Nanobody design against a CdiI immunity protein domain-containing protein from Caproicibacter

This site asks a binder to solve two chemical problems at once. Its helices and loops expose aromatic rings, which favor burial, beside charged groups, which need water or a polar partner. The target is a CdiI immunity protein domain-containing protein from Caproicibacter, possibly a single domain of it, and the binder is a 112-residue nanobody.

Target sequence: MRTLSEKAYLSMFYVIDAYYSVHPTDSVGSLLSDLSPFIFKDSISADPAAYDDFCDCFAKTAKGREVDDVDVGYQAAKSFLQFYNDEFGFELENLIRDFSYEDYKKAYHSLK

Starting nanobody: EVQLVESGGGLVQAGGSLRLSCVASGIDFEFFALAWYRQPPGNERDWVATISQSFTDLADSVKGRFTVSRDNAKNTLYLQMNSLEPEDTATYYCWDDRDEIWGQGTLVTVSS

In silico complex, binder last:
Amino acid sequence: MRTLSEKAYLSMFYVIDAYYSVHPTDSVGSLLSDLSPFIFKDSISADPAAYDDFCDCFAKTAKGREVDDVDVGYQAAKSFLQFYNDEFGFELENLIRDFSYEDYKKAYHSLK
Amino acid sequence: EVQLVESGGGLVQAGGSLRLSCVASGIDFEFFALAWYRQPPGNERDWVATISQSFTDLADSVKGRFTVSRDNAKNTLYLQMNSLEPEDTATYYCWDDRDEIWGQGTLVTVSS
């Protein structure tokens, strides 16, 4: 059973994955490699710092509350992408602009 | 109802090849990722390969020997295994990330 932060994180991952499938830029591809949730048993992200950074964004957006709210998850995802764009040199401006709310809702409500 | 059914396992000589199939029903086959894992006798399940909308990825131990693919029209995930080694002996499982569901597995035995 996934936690709320895990579900919000994976929803972000799947939106980025769908975006990359039609907009395959190197920046987004590198981001997806760091975010990949499939590689390690004991970390949801391939780069362990990525999930930790997302959880920080999620906690800030939820104001430290445990909130099952797709809009909180969506905003946390956009805040995370903006943070990575600004701090780590990922060039994510187009992804952030086009980050699909409809795909995010689809993922959020479908993930178990 | 979600179901995953693996097939294609068997006994093969070292250096040989096998193609595994996983037929999936009741899922959004294209949007969410599917993966192959394997469990060697007496060991934990290890990640082997993932396919998503945007990418395929393989564990370092199988890169260059295995290929993952899918046929969305048939709702089927494939694992092509070449240059098999005795260390590849395991039960191979497919995994549905959306539902967190495993198939029942298919046994691959590689003899020396």
């Amino acid at each position: 059973m996934r936690t709320l932060s895990e579900k919000a994180y994976l929803s972000m991952f799947y939106v980025i994955d769908a975006y990359y499938s039609v907009h395959p830029t190197d920046s987004v591809g590198s981001l997806l490699s760091d975010l990949s949730p499939f590689i390690f048993k004991d970390s949801i992200s391939a780069d362990p710092a990525a999930y930790d950074d997302f959880c920080d964004c999620f906690a800030k957006t939820a104001k430290g509350r445990e909130v099952d709210d797709v809009d909180v998850g969506y905003q946390a995802a956009k805040s995370f992408l903006q943070f990575y764009n600004d701090e780590f040199g990922f060039e994510l401006e187009n992804l952030i602009r086009d980050f699909s709310y409809e795909d995010y809702k689809k993922a959020y409500h479908s993930l178990k | 109802e979600v179901q995953l059914v693996e097939s294609g396992g068997g006994l093969v000589q070292a250096g040989g090849s096998l193609r595994l199939s996983c037929v999936a029903s009741g899922i959004d086959f294209e949007f969410f990722a599917l993966a192959w894992y394997r469990q060697p006798p007496g060991n934990e399940r290890d990640w082997v390969a993932t396919i998503s909308q945007s990418f395929t990825d393989l564990a370092d131990s199988v890169k260059g020997r295995f290929t993952v693919s899918r046929d969305n029209a048939k709702n089927t995930l494939y694992l092509q295994m070449n240059s098999l080694e005795p260390e590849d002996t395991a039960t191979y499982y497919c995994w549905d990330d959306r539902d967190e569901i495993w198939g029942q597995g298919t046994l691959v035995t590689v003899s020396s």

All structures here are computed, and every effect rests on how a structure prediction rates the interface, with nothing measured. Numbering runs sequentially along each chain and follows no antibody scheme.

In the starting model, the binder's CDR1 loop lies against target Tyr14, Lys106 and Ala107, CDR2 gathers around target Asp17, and CDR3 reaches target Arg2 and the C-terminus. Each round mutates the parent sequence, meaning the best design so far.

1. Phe31Met + Arg98Trp changes a CDR1 ring resting on target Tyr14, Lys106 and Ala107, and a CDR3 arginine that touches target Ser110 and makes backbone hydrogen bonds to Arg2 and Lys112. The pair scores far below the parent sequence. The model cannot place this binder reliably, so neither mutation can be singled out.

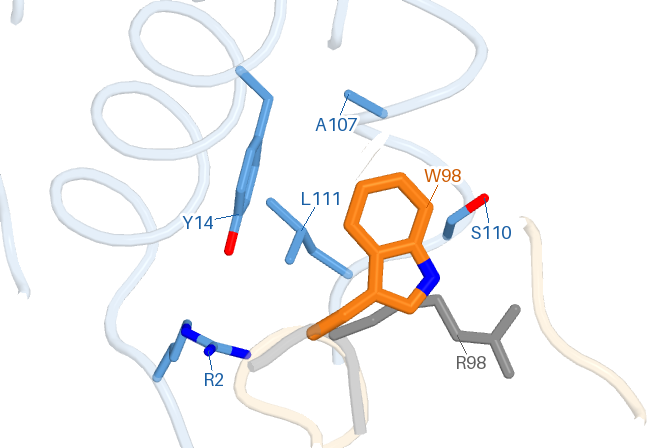
Arg98Trp is shown with the old side chain in gray, the new one in orange, and target Arg2, Tyr14, Ala107, Ser110 and Leu111 in blue. The close-ups each come from a single predicted structure, whose polar contacts are dashed; the text counts only contacts that most of the models share.

2. Asp97Glu lengthens a CDR3 acid that forms a salt bridge with target Arg2 and a hydrogen bond with Tyr14. It is predicted to impair binding. Glutamate keeps the bridge, but both it and binder Ala33 lose their hydrogen bonds to target Tyr14, so the extra carbon may fit poorly in this background.

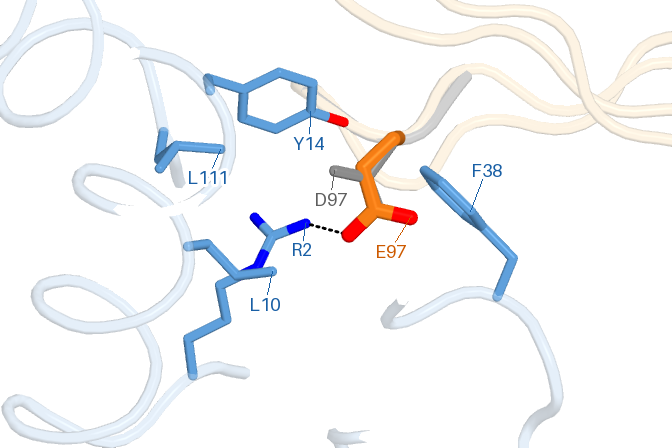
Asp97Glu is shown with target Arg2, Tyr14 and Phe38.

3. Asp99Lys reverses the charge of a CDR3 residue that only grazes target Lys112. It is predicted to improve binding and is carried forward. The lysine hydrogen-bonds to the backbone of target Ser110, plausibly helping because it can donate to a carbonyl, as aspartate cannot. CDR1 also shifts: binder Glu30 gains a salt bridge with target Lys106 while nearing the like-charged Asp103, and binder Phe32 loses much of its packing.

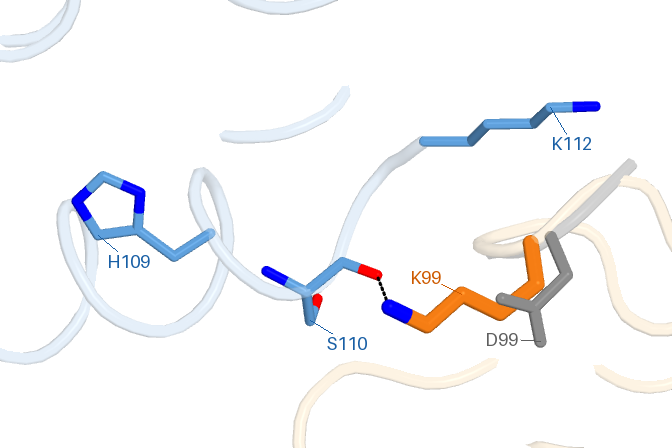
Asp99Lys is shown with target His109, Ser110 and Lys112.

4. Phe32Trp + Gln53Asn enlarges a CDR1 ring now at the fringe of target Tyr14 and Asp17, and shortens a CDR2 residue that touches target Ala18 and makes a backbone hydrogen bond to Asp17. The result scores below the parent sequence. Both new residues make only marginal contact, and binder Asp28 loses its salt bridge with target Lys106, suggesting that the loops are displaced.

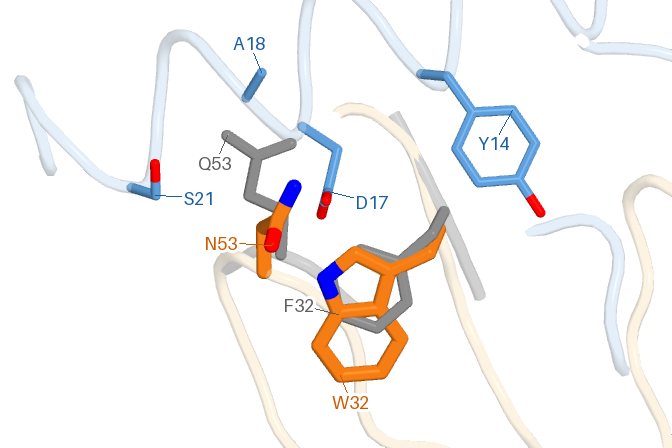
Phe32Trp + Gln53Asn is shown with target Tyr14, Asp17, Ala18 and Ser21.

5. Gln53Asn + Asp57Val pairs the same shortening, beside target Asp17 and Ala18, with replacement of a CDR2 acid that brushes target Ile39. Together they are expected to enhance affinity, and both enter the parent sequence. Binder Asn53 keeps the backbone bond and lies against both target Asp17 and Ala18, while binder Val57 skims target Phe38 and Ile39. Binder Ser52 and Phe55 gain packing with target Phe38 and Leu32, respectively. CDR2 seems to seat better, though the credit cannot be divided.

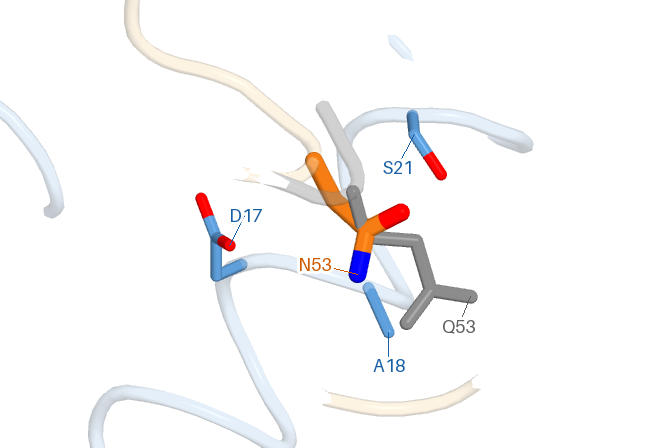
Gln53Asn is shown with target Asp17, Ala18 and Ser21.

6. Phe32Trp, now alone, enlarges the ring at the edge of target Tyr14 and Asp17. It is expected to reduce affinity. Tryptophan stays just as peripheral, and binder Glu30 stops packing against target Lys106, so the bulk may disturb CDR1 without adding anything.

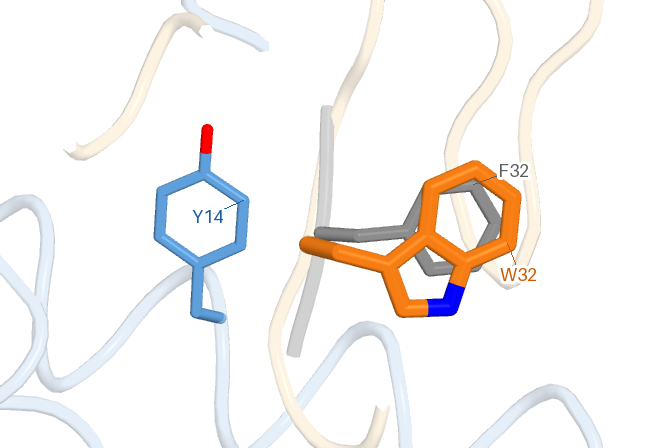
Phe32Trp is shown with target Tyr14.

7. Ser52Thr adds a methyl group to a CDR2 serine that hydrogen-bonds to target Asp17 and touches Phe38. The mutant scores far below the parent sequence. Threonine retains both contacts, but binder Asn53 loses its packing against target Asp17 and Ala18, and binder Phe55 leaves target Leu32. The branch probably crowds a closely fitted loop.

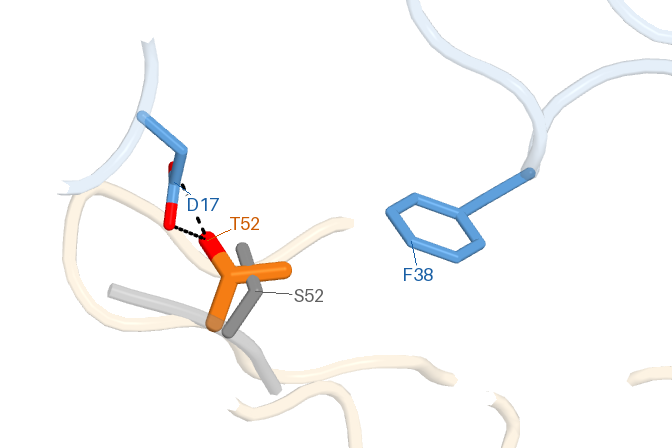
Ser52Thr is shown with target Asp17 and Phe38.

8. Phe31Val + Asn53Lys replaces a ring now nestled among target Tyr14, Val15, Ala18, Asp103, Lys106 and Ala107, along with the asparagine against target Asp17 and Ala18. This is predicted to impair binding severely. No dependable binding geometry emerges. Losing the ring and adding a long cation could each contribute.

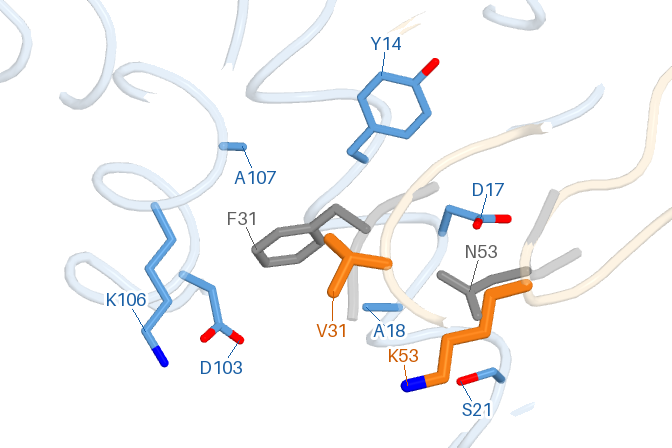
Phe31Val + Asn53Lys is shown with target Tyr14, Asp17, Ala18, Asp103 and Lys106.

9. Val57Ser puts a small polar residue where valine lightly meets target Phe38 and Ile39. It is expected to reduce affinity sharply. Serine makes no lasting contact, and packing is lost between binder Ser52 and target Phe38, and between binder Glu30 and target Lys106. Valine may support CDR2 beside this nonpolar patch, although its own light contacts hardly explain so large an effect.

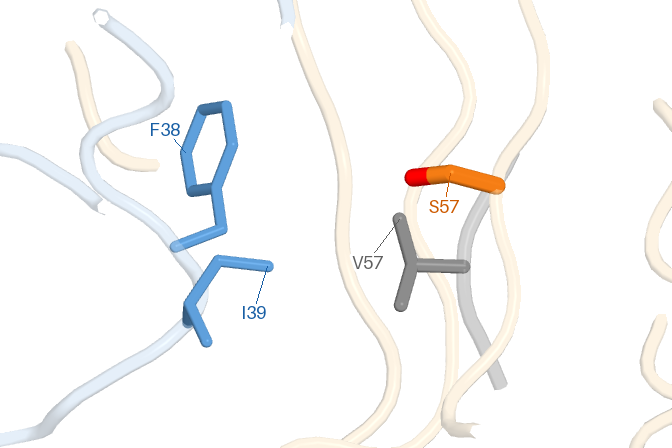
Val57Ser is shown with target Phe38 and Ile39.

10. Thr50Tyr introduces a ring where a CDR2 threonine rests on target Phe38. It scores far below the parent sequence. Tyrosine reaches target Phe13, Pro37 and Phe38, but binder Ser52 and Asn53 lose their packing. The ring may win its contacts by propping the rest of the loop away.

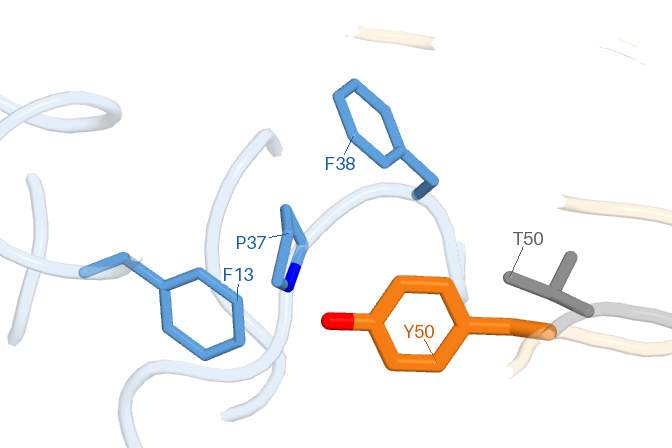
Thr50Tyr is shown with target Phe13, Pro37 and Phe38.

11. Phe31Tyr adds a hydroxyl to the ring lodged between the target helices bearing Tyr14 and Ala107. The change is predicted to impair binding. Most packing survives, but contact with target Asp103 goes, as does a hydrogen bond from binder Arg98 to the backbone of target Ala107. The hydroxyl may be awkward to bury here.

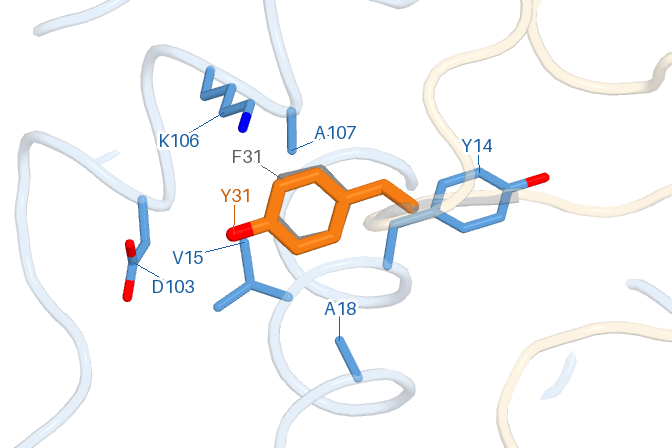
Phe31Tyr is shown with target Tyr14, Val15, Ala18, Asp103, Lys106 and Ala107.

12. Phe31Met exchanges that same ring, which spans both target helices, for a flexible chain. This mutant scores far below the parent sequence. Methionine touches only target Asp103, and binder Glu30 loses its salt bridge with target Lys106. Binder Phe32 moves onto target Tyr14, Ala107 and Ser110 without making up the loss, suggesting that the pocket needs a broad, flat ring from position 31.

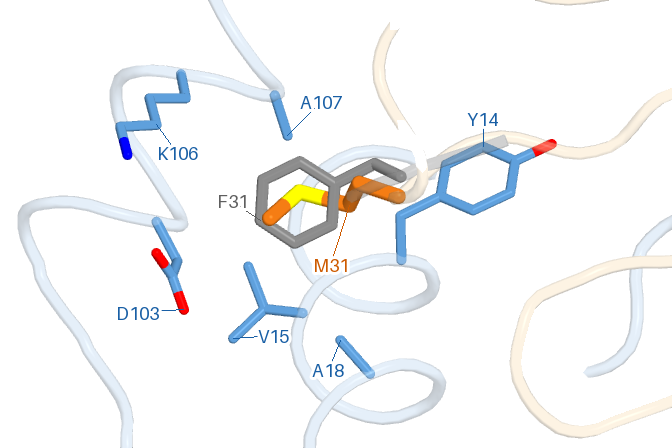
Phe31Met is shown with target Tyr14, Val15, Ala18, Asp103, Lys106 and Ala107.

13. Ser52Met replaces the serine that bonds to target Asp17 beside Phe38. It is expected to reduce affinity greatly. Methionine lies against target Phe13, Asp17 and Phe38 but loses the hydrogen bond, and binder Phe55 leaves target Ser36 and Phe38. Taken with the threonine result, this suggests that both small size and a hydroxyl matter.

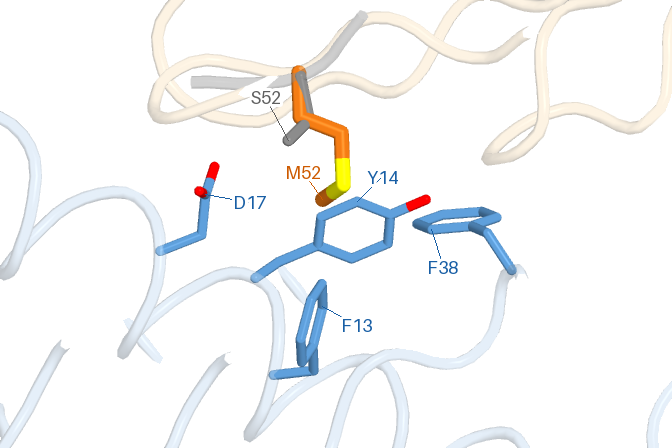
Ser52Met is shown with target Phe13, Tyr14, Asp17 and Phe38.

14. Asp28Thr neutralizes the CDR1 acid that pairs with target Lys106. It is predicted to impair binding strongly. Threonine finds no stable partner, and binder Glu30 and Arg98 each lose a contact too. The salt bridge probably helps hold this edge of the interface in place.

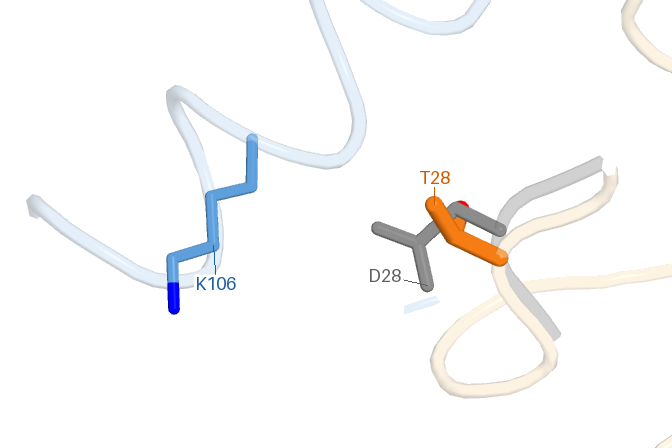
Asp28Thr is shown with target Lys106.

15. Phe32Leu + Asn53Gln replaces the ring bordering target Tyr14 and Asp17, and restores the longer amide beside Asp17 and Ala18. The combination scores below the parent sequence. Leucine is marginal and glutamine keeps the asparagine's contacts, yet binder Phe55 loses target Phe13, Ser36 and Phe38. The cost may therefore be indirect, and could come from either mutation.

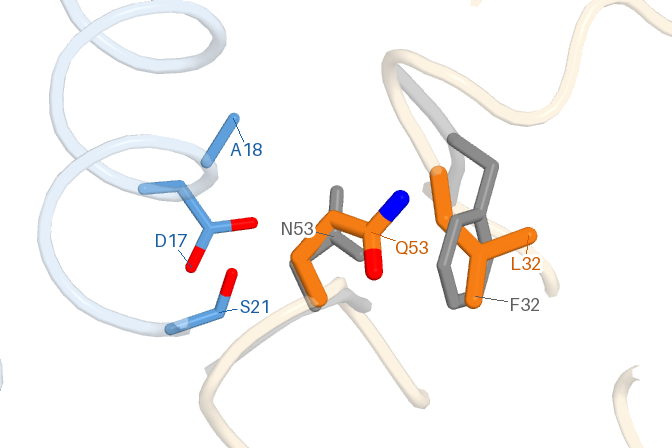
Phe32Leu + Asn53Gln is shown with target Asp17, Ala18 and Ser21.

16. Phe32Tyr adds a hydroxyl to the ring that grazes target Tyr14 and Asp17. It is expected to reduce affinity. The contacts are essentially unchanged and offer no explanation.

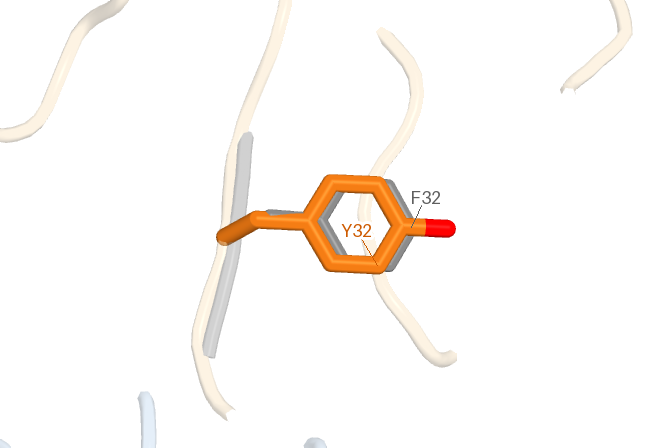
Phe32Tyr is shown with no target residue near enough to draw.

17. Asn53Ser shrinks the residue lying against target Asp17 and Ala18. The mutation is predicted to impair binding. Serine keeps its contacts with target Asp17 but misses Ala18, while binder Phe55 loses target Ser36 and Phe38. Asparagine may be the size that best seats this loop.

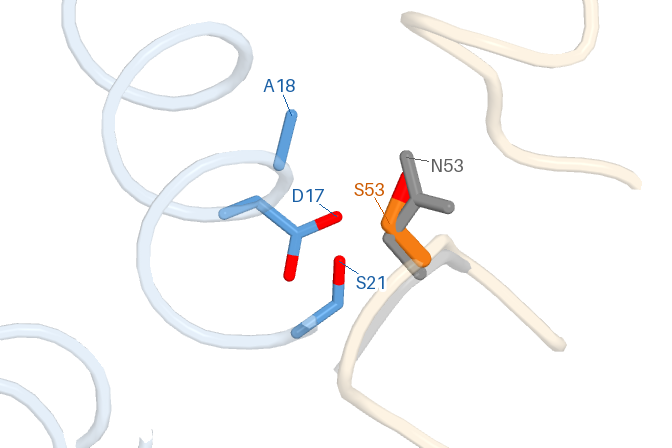
Asn53Ser is shown with target Asp17, Ala18 and Ser21.

18. Phe31Met + Lys99Trp replaces the ring between the target helices and the lysine bonded to the backbone of target Ser110. The pair scores far below the parent sequence. Methionine reaches only target Val15 and Asp103, and tryptophan trades the hydrogen bond for packing against target Lys112. CDR1 rearranges as in round 12, so methionine could account for the drop, leaving tryptophan's effect unclear.

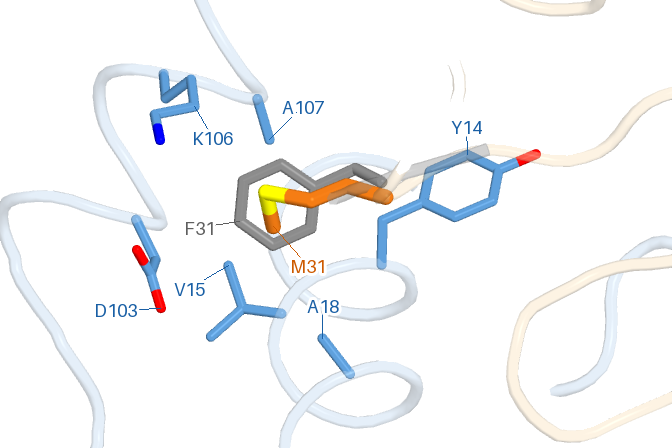
Phe31Met is shown with target Tyr14, Val15, Ala18, Asp103, Lys106 and Ala107.

19. Asp97Glu is made in the current parent sequence, where the aspartate still has a salt bridge to target Arg2 and a hydrogen bond to Tyr14. Here it is predicted to improve binding, and it is kept. Glutamate retains only a backbone hydrogen bond to target Arg2, so the contacts do not explain the gain. The contrast with round 2 suggests that its effect depends on the mutations adopted in between.

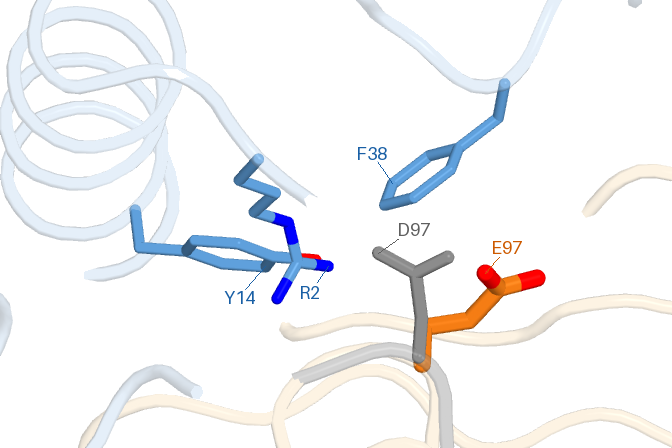
Asp97Glu is shown with target Arg2, Tyr14 and Phe38.

The best design overall comes from round 19 and carries Gln53Asn + Asp57Val + Asp97Glu + Asp99Lys. It scores far above the starting nanobody, and its interface is predicted with confidence.

Final nanobody: EVQLVESGGGLVQAGGSLRLSCVASGIDFEFFALAWYRQPPGNERDWVATISNSFTVLADSVKGRFTVSRDNAKNTLYLQMNSLEPEDTATYYCWDERKEIWGQGTLVTVSS

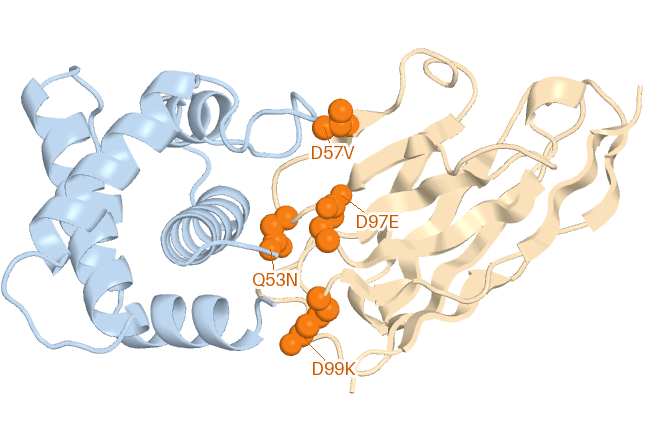
The whole final complex is shown with the target in pale blue, the binder in pale orange, and side chains that differ from the start as orange spheres.

In CDR1, the predictions favor phenylalanine at binder position 31, filling the space between the target helices, with an acid at 28 to pair with target Lys106. Binder Glu30 shares that partner. Phenylalanine is also preferred at binder position 32, despite its sparse contacts.

In CDR2, they favor compact side chains around target Asp17 and Phe38: threonine at binder position 50, serine at 52 and asparagine at 53, with nonpolar valine at 57. In the model, this arrangement lets binder Ser54 hydrogen-bond to target Asp17 and binder Phe55 cover target Phe13, Leu32 and Phe38.

In CDR3, they favor lysine at binder position 99, donating a hydrogen bond to the backbone of target Ser110. Alongside it, binder Arg98 engages the target's C-terminal residues and binder Glu100 pairs with target Arg2. Glutamate at binder position 97 is favored only in the later background, so a rejected mutation can merit another try once the sequence around it changes.

The predictions argue against removing the ring at binder position 31, neutralizing 28, enlarging 50 or 52, or putting serine at 57. They also disfavor side chains that gain contacts of their own at the expense of their neighbors'.